Student: The target is an RNA polymerase sigma-70 region 4 domain-containing protein: MDTVGAELHAFLIQLGKKPDCVSHKTAHYVEHILHLLSADDEETLLHFYGIFGHRQETLKSLADERKISMEELAAQIAKHLRQLAITPEWQMVKNLIHPQ

The starting nanobody, numbered sequentially like the target, is: QVQLQESGGGLVQAGGSLTLSCAVSGLTLSNYNMGWFRQAPGKEREFVAAIRGSDGTTYYTDSVKGRFTISRDNAKNTVFLQMNSLKPEDTAVYYCAANYLDWEELLQNLNFYDYWGQGTQVTVSS

Computed backbone of the complex, before any changes:
């Protein structure tokens, strides 16, 4: 994972483990940021991280469902994280994130 | 077809040692992160140790640091868990697992492991 998307990636992992690690307001902003992606790309992240009520799925399971390789899906996920991490919306939310 | 097969479990007295092996087929160890997890009766499966495929970096849960060592032999496609100074609390079924993603934050999280073995029982008597 390159440095551009690393903070967002780490936050989404934590959000999947402990959904209440942030306030409801902050969670709402994060969910809004995911809407900047296409519906299909957003659904991939929601299931990969298991966030906002979505069942977590492994890389293999998601790749099989989409009939692409795990390598191709991993590259897509990394691209989506990078795209979101450069947005002004994510930069603002980083100031709202608190340790759980 | 990917297969992971654990062996080397058994009954051992507290303070003793065991070596677990995980024979891997259908994947190349240097391309995967390999982990050991364990599940005691009535408890959730928990992380024990992992070895990063790309650089061999190792990770351990706190309760096993200094007692357990994960290693691998890429030529034999085999992963090992050397368990020393065993305690009754180490009693569990031990599982080998493989994770394709070389993303450090995922190595201790069982939900991101793609392939699993059937497990081997380790019982430590007091």

Tutor: Every structure and every verdict on binding here is computed, not measured.

Student: The binder's L101 rests against the target's F48, L59 and A74, while N111 and D114 hydrogen-bond to target Q56 and K60, respectively. Do L101→W, N111→G and D114→E raise, lower or preserve binding?

Tutor: They lower predicted binding sharply. No reliable pose emerges, so contacts cannot show which swap is responsible.

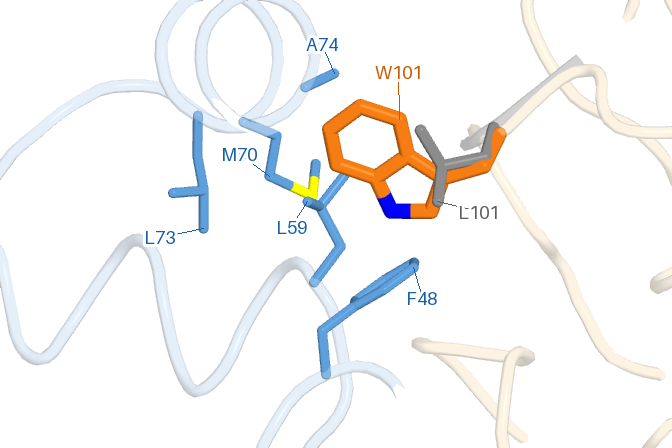
L101→W overlaid on the parent's pose near target F48, L59 and A74, with the old side chain gray, the new orange and target residues blue. Each close-up shows one of several predicted models, with close polar atoms joined by dashes; some don't hold up in repeat predictions, and the text doesn't count them.

Student: Binder Y100 touches target L59, M70 and E71. Is binding diminished with Y100→K, L101→I and D114→V?

Tutor: Yes, greatly, in the prediction, and the placement is uncertain. Losing a ring against the target's nonpolar L59 and M70 may contribute.

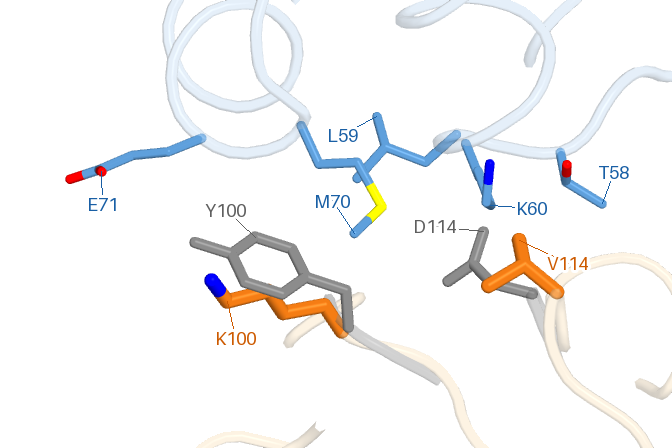
D114→V and Y100→K on the parent's pose, near target L59, K60 and M70.

Student: Binder L106 contacts target H9 and I13, and binder F112 meets target F48. Will the target be bound less tightly after L106→N and F112→N?

Tutor: Yes, far less tightly, as modelled, with no dependable pose. Polar asparagines probably replace these hydrophobic contacts poorly.

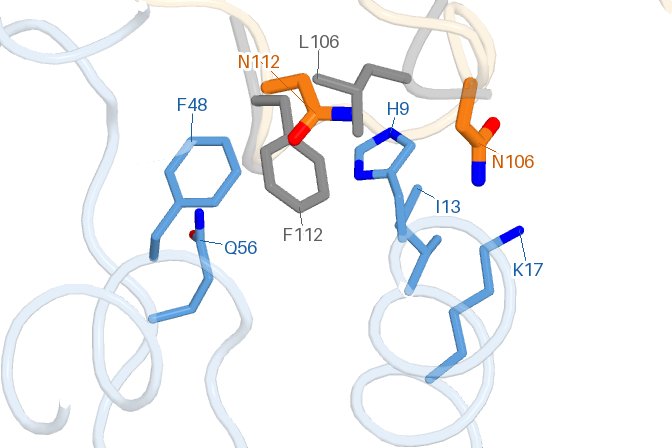
L106→N and F112→N on the parent's pose, near target H9, I13 and F48.

Student: Back around target L59 and K60, what do Y100→F, L101→F and D114→Y do to binding?

Tutor: They are predicted to lower it steeply. The pose is unresolved, though larger residues at binder positions 101 and 114 might fit badly.

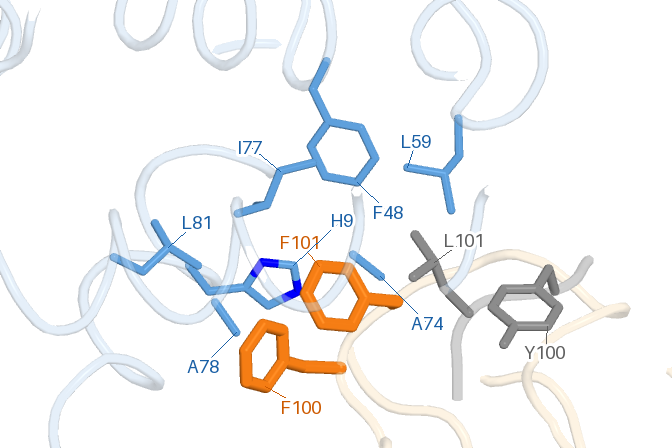
L101→F and Y100→F, with target F48, L59 and A74.

Student: Binder Y115, like D114, lies against target K60. Is binding diminished with L101→F, D114→Q and Y115→E?

Tutor: Yes, computed binding falls a long way, leaving no trustworthy pose. An acid at 115 apparently cannot make up for what the three swaps remove.

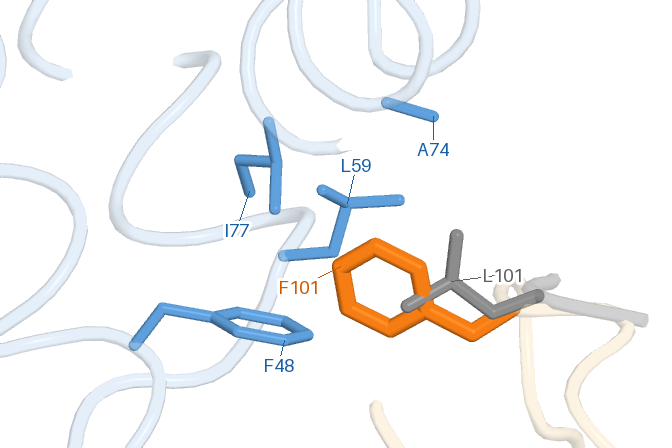
L101→F on the parent's pose, near target F48, L59 and A74.

Student: Binder Y113 only grazes target T58. Is the target held less tightly after Y113→V, with L106→R and Y115→Q?

Tutor: Yes, much less tightly, by prediction. There are no reliable contacts to read, but a charge may be unwelcome where leucine meets target I13.

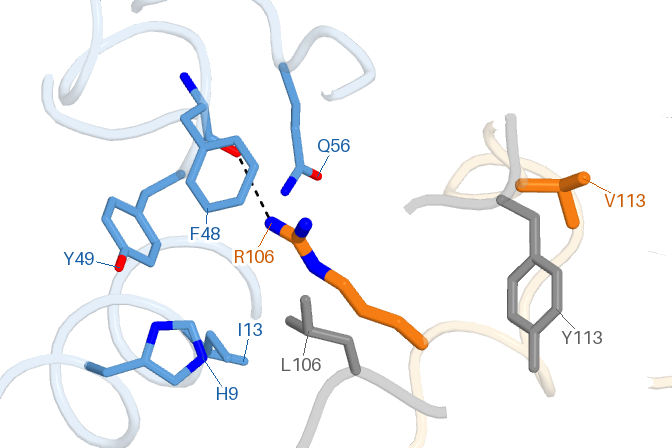
L106→R and Y113→V, with target H9, I13 and F48.

Student: Do L101→Y, beside target F48, and Y113→F, beside target T58, raise, lower or preserve binding?

Tutor: They lower modelled binding greatly, with no settled pose. Position 113 loses only a hydroxyl, so suspicion falls on 101, where leucine's particular shape may matter.

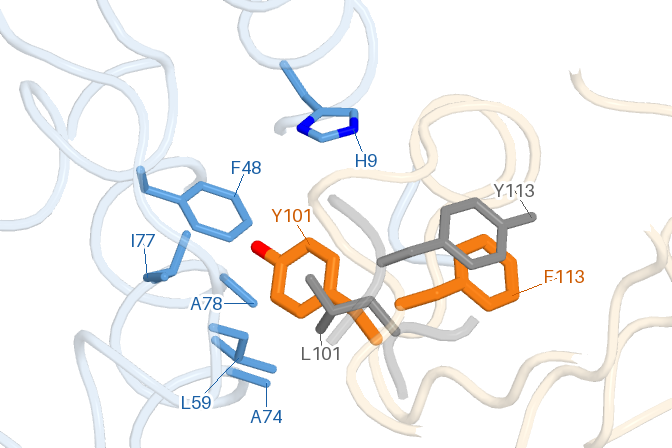
L101→Y and Y113→F, with target F48, L59 and A74.

Student: Binder N99 has no steady target contact, while E105 and L106 both touch target H9 and I13. Is binding diminished with N99→L, E105→D and L106→G?

Tutor: Yes, severely, the prediction says, and the placement is unclear. Shortening two neighbouring side chains plausibly leaves that target helix uncovered.

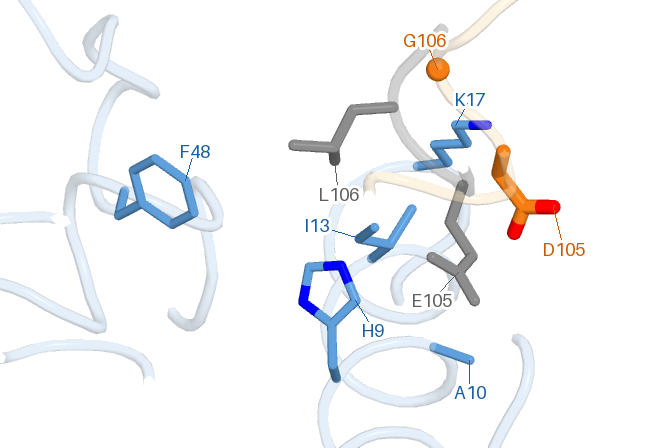
E105→D and L106→G, with target H9 and I13.

Student: Binder N31 lacks a steady contact, N109 brushes target K17, and Y100 sits on target L59, M70 and E71. Will binding be looser after N31→K, Y100→F and N109→L?

Tutor: No, it is predicted to be tighter, and this design becomes the parent. F100 keeps all three contacts, so the hydroxyl seems dispensable. L109 lightly touches target I13 and K17, and K31 finds no steady partner. No single swap can take the credit.

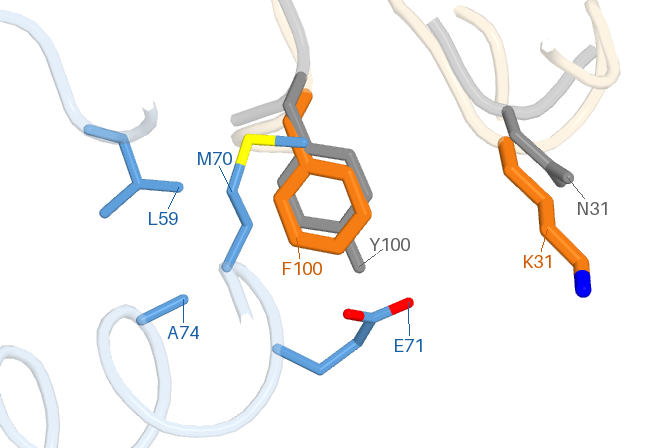
Y100→F and N31→K, with target L59, M70 and E71.

Student: Neither N33 nor L110 of the binder consistently touches the target. What do N33→A and L110→P do to binding?

Tutor: They raise predicted binding, and both carry forward. Neither new residue makes steady contact, but binder F100 gains target A74, and binder W103 trades target F48 for A78. The effect may be indirect, perhaps through proline restricting the CDR3 loop.

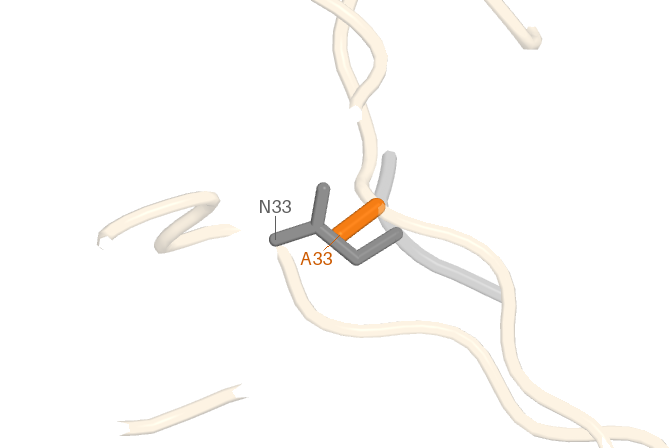
N33→A, with no target residue close enough to draw.

Student: Binder W103 now touches target M1, H9, I77 and A78. Is binding diminished with W103→Y, alongside F100→I and F112→W?

Tutor: Yes, the computed loss is large, with no credible pose. These sites may need particular ring shapes, beyond general hydrophobicity.

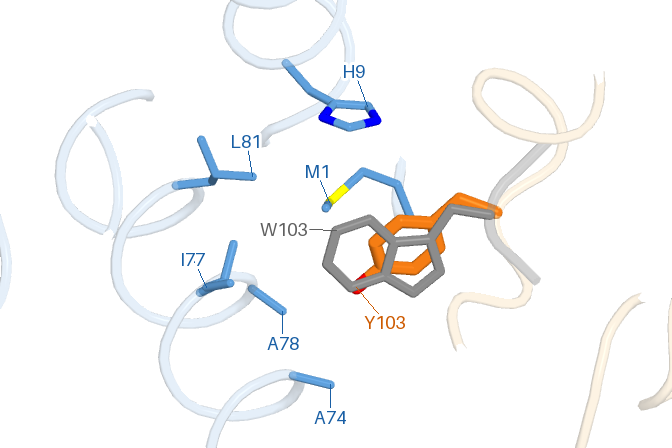
W103→Y on the parent's pose, near target M1, H9, I77 and A78.

Student: Binder Y32 just reaches target M70, while L29 and N99 have no steady target partners. Is the target bound less tightly after L29→F, Y32→F and N99→L?

Tutor: No, more tightly, as modelled, making this the parent. F32 settles against target M70, a nonpolar partner that should suit phenylalanine. Binder K31 gains a salt bridge with target E71, and W103 reaches target L81. The shares of the three swaps are unknown, but N99→L, earlier part of a losing design, is at least tolerated here.

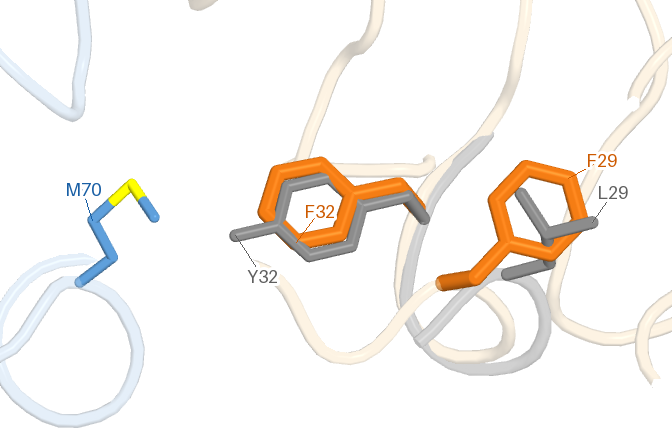
Y32→F and L29→F, with target M70.

Student: Binder D114 now hydrogen-bonds to the backbone of target L59 and K60 and touches K60 and M70. Binder F112 still meets target F48. Do F112→I and D114→E raise, lower or preserve binding?

Tutor: They lower expected binding sharply. I112 touches target F48 and Q56. E114 stays against target K60 but loses both backbone bonds, suggesting that the charge needs aspartate's shorter reach. Despite some gains elsewhere, binder F32, F100 and W103 also lose target M70, A74 and L81, respectively.

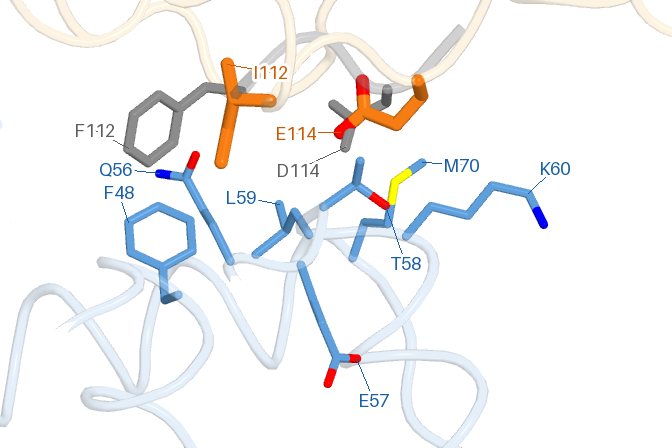
D114→E and F112→I, with target F48, Q56, L59 and K60.

Student: Binder N111 now only skims target Q56 and T58. Is binding diminished with N111→Y, plus F100→Q and D114→L?

Tutor: Yes, heavily, by prediction, and no pose is convincing. Leucine's side chain cannot make aspartate's hydrogen bonds, which may be part of the cost.

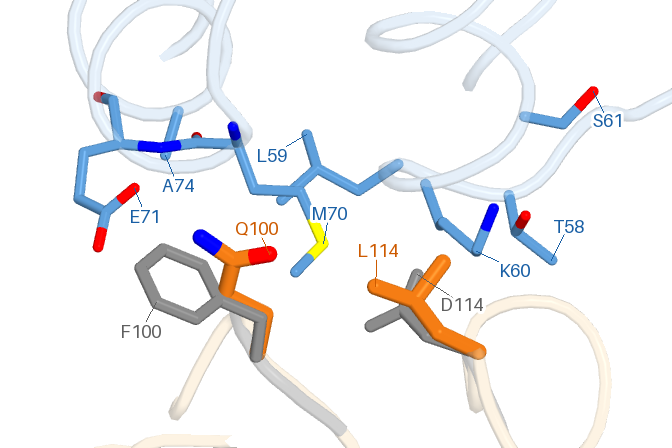
D114→L and F100→Q on the parent's pose, near target L59, K60 and M70.

Student: Binder F100 covers target L59, M70, E71 and A74, and F112 covers target F48. Will binding be looser after F100→P and F112→L?

Tutor: Yes, far looser in the model, without a clear pose. Two aromatic faces disappear, and proline might also distort the loop here.

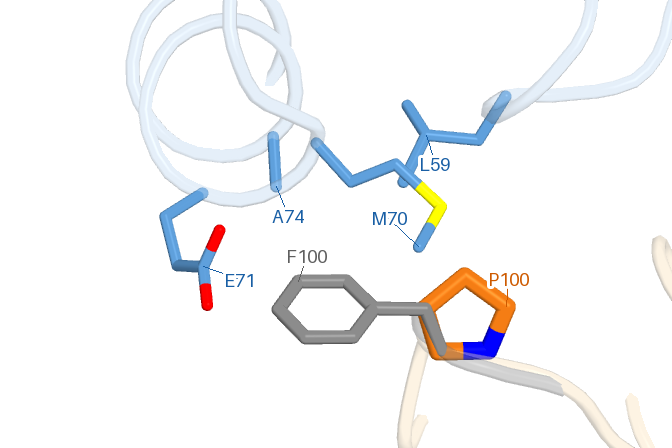
F100→P on the parent's pose, near target L59, M70, E71 and A74.

Student: Facing target Q56, F48 and K60, what do N111→Q, F112→Q and D114→I do to binding?

Tutor: They lower predicted binding greatly. The contacts are indeterminate, but removing both a ring and the hydrogen-bonding carboxylate is a likely cause.

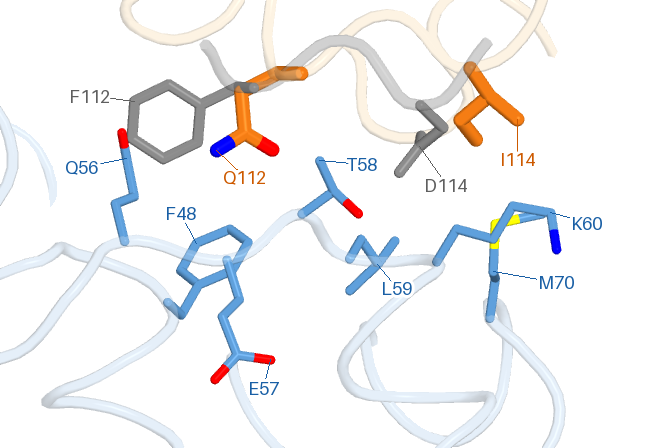
D114→I and F112→Q, with target F48, L59 and K60.

Student: Binder L106 touches target H9 and I13, L109 now rests on that same I13, and Y115 lies on target K60. Is binding diminished with L106→R, L109→V and Y115→H?

Tutor: Yes, computed binding is much diminished. R106 keeps target H9 but exchanges I13 for F48, while binder F112 shifts from F48 to target I13 and Q56. V109 merely brushes target K17, and H115 retains target K60. Arginine may be displacing the parent's hydrophobic packing.

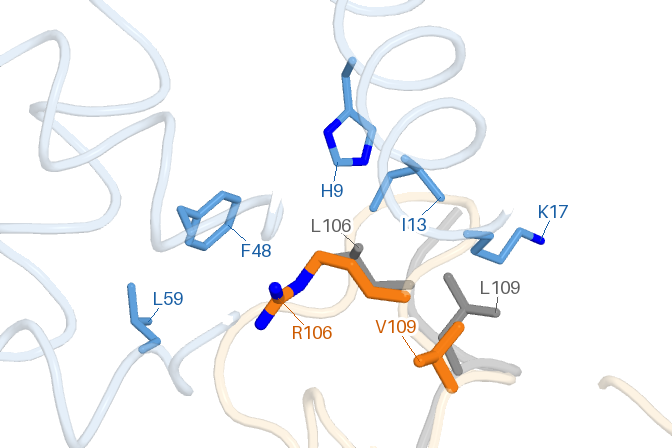
L106→R and L109→V, with target H9, I13, K17 and F48.

Student: Binder W103 spans target M1, H9, I77, A78 and L81, sharing H9 with binder L106. Will the target be bound less tightly after W103→F and L106→A?

Tutor: Yes, far less tightly, as predicted. F103 keeps only target M1 and H9, A106 scarcely reaches target I13, and binder E105 slides from target H9 to A10 and I13. The smaller side chains probably cannot fill the space between the helices.

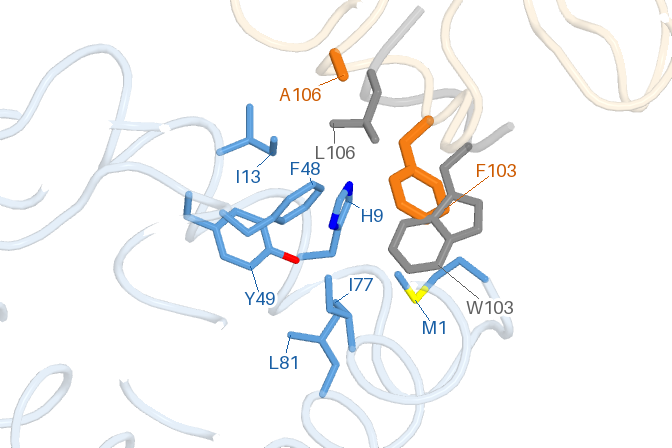
W103→F and L106→A, with target M1, H9, I13, I77 and L81.

Student: Which design is best overall?

Tutor: The parent carrying L29→F, N31→K, Y32→F, N33→A, N99→L, Y100→F, N109→L and L110→P. Its interface is confidently modelled, and its predicted binding is far better than the start's: QVQLQESGGGLVQAGGSLTLSCAVSGLTFSKFAMGWFRQAPGKEREFVAAIRGSDGTTYYTDSVKGRFTISRDNAKNTVFLQMNSLKPEDTAVYYCAALFLDWEELLQLPNFYDYWGQGTQVTVSS

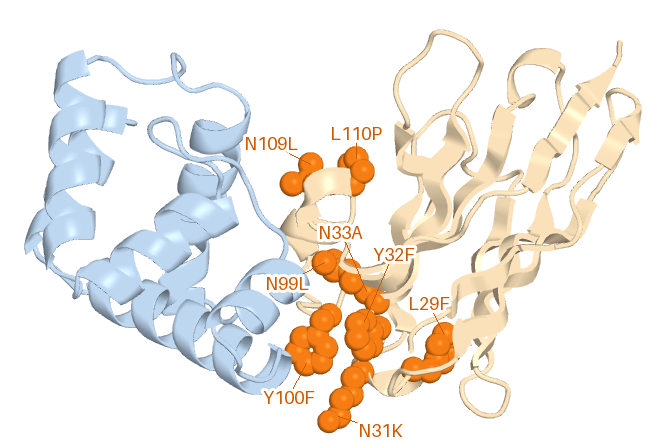
The whole final complex, with the target pale blue, the binder pale orange and side chains that differ from the start as orange spheres.

Student: What does this target want from a binder?

Tutor: The predictions favor a closely fitted, largely hydrophobic CDR3. That means phenylalanine at 100 against target L59, M70 and A74, leucine at 101 and phenylalanine at 112 against target F48, tryptophan at 103 reaching from target H9 to L81, and leucines at 106 and 109 over target I13. Binder E105 lies on target H9, and Y115 on target K60, while aspartate at 114 bonds to the backbone of target L59 and K60. In CDR1, they favor F32 on target M70 and K31 opposite target E71.

They disfavor losing the ring at 100 or replacing binder L101, W103, L106, F112, D114 or Y115, even with similar residues, although the grouped swaps leave each individual cost uncertain. The predicted gains come from keeping that core and adjusting the residues around it.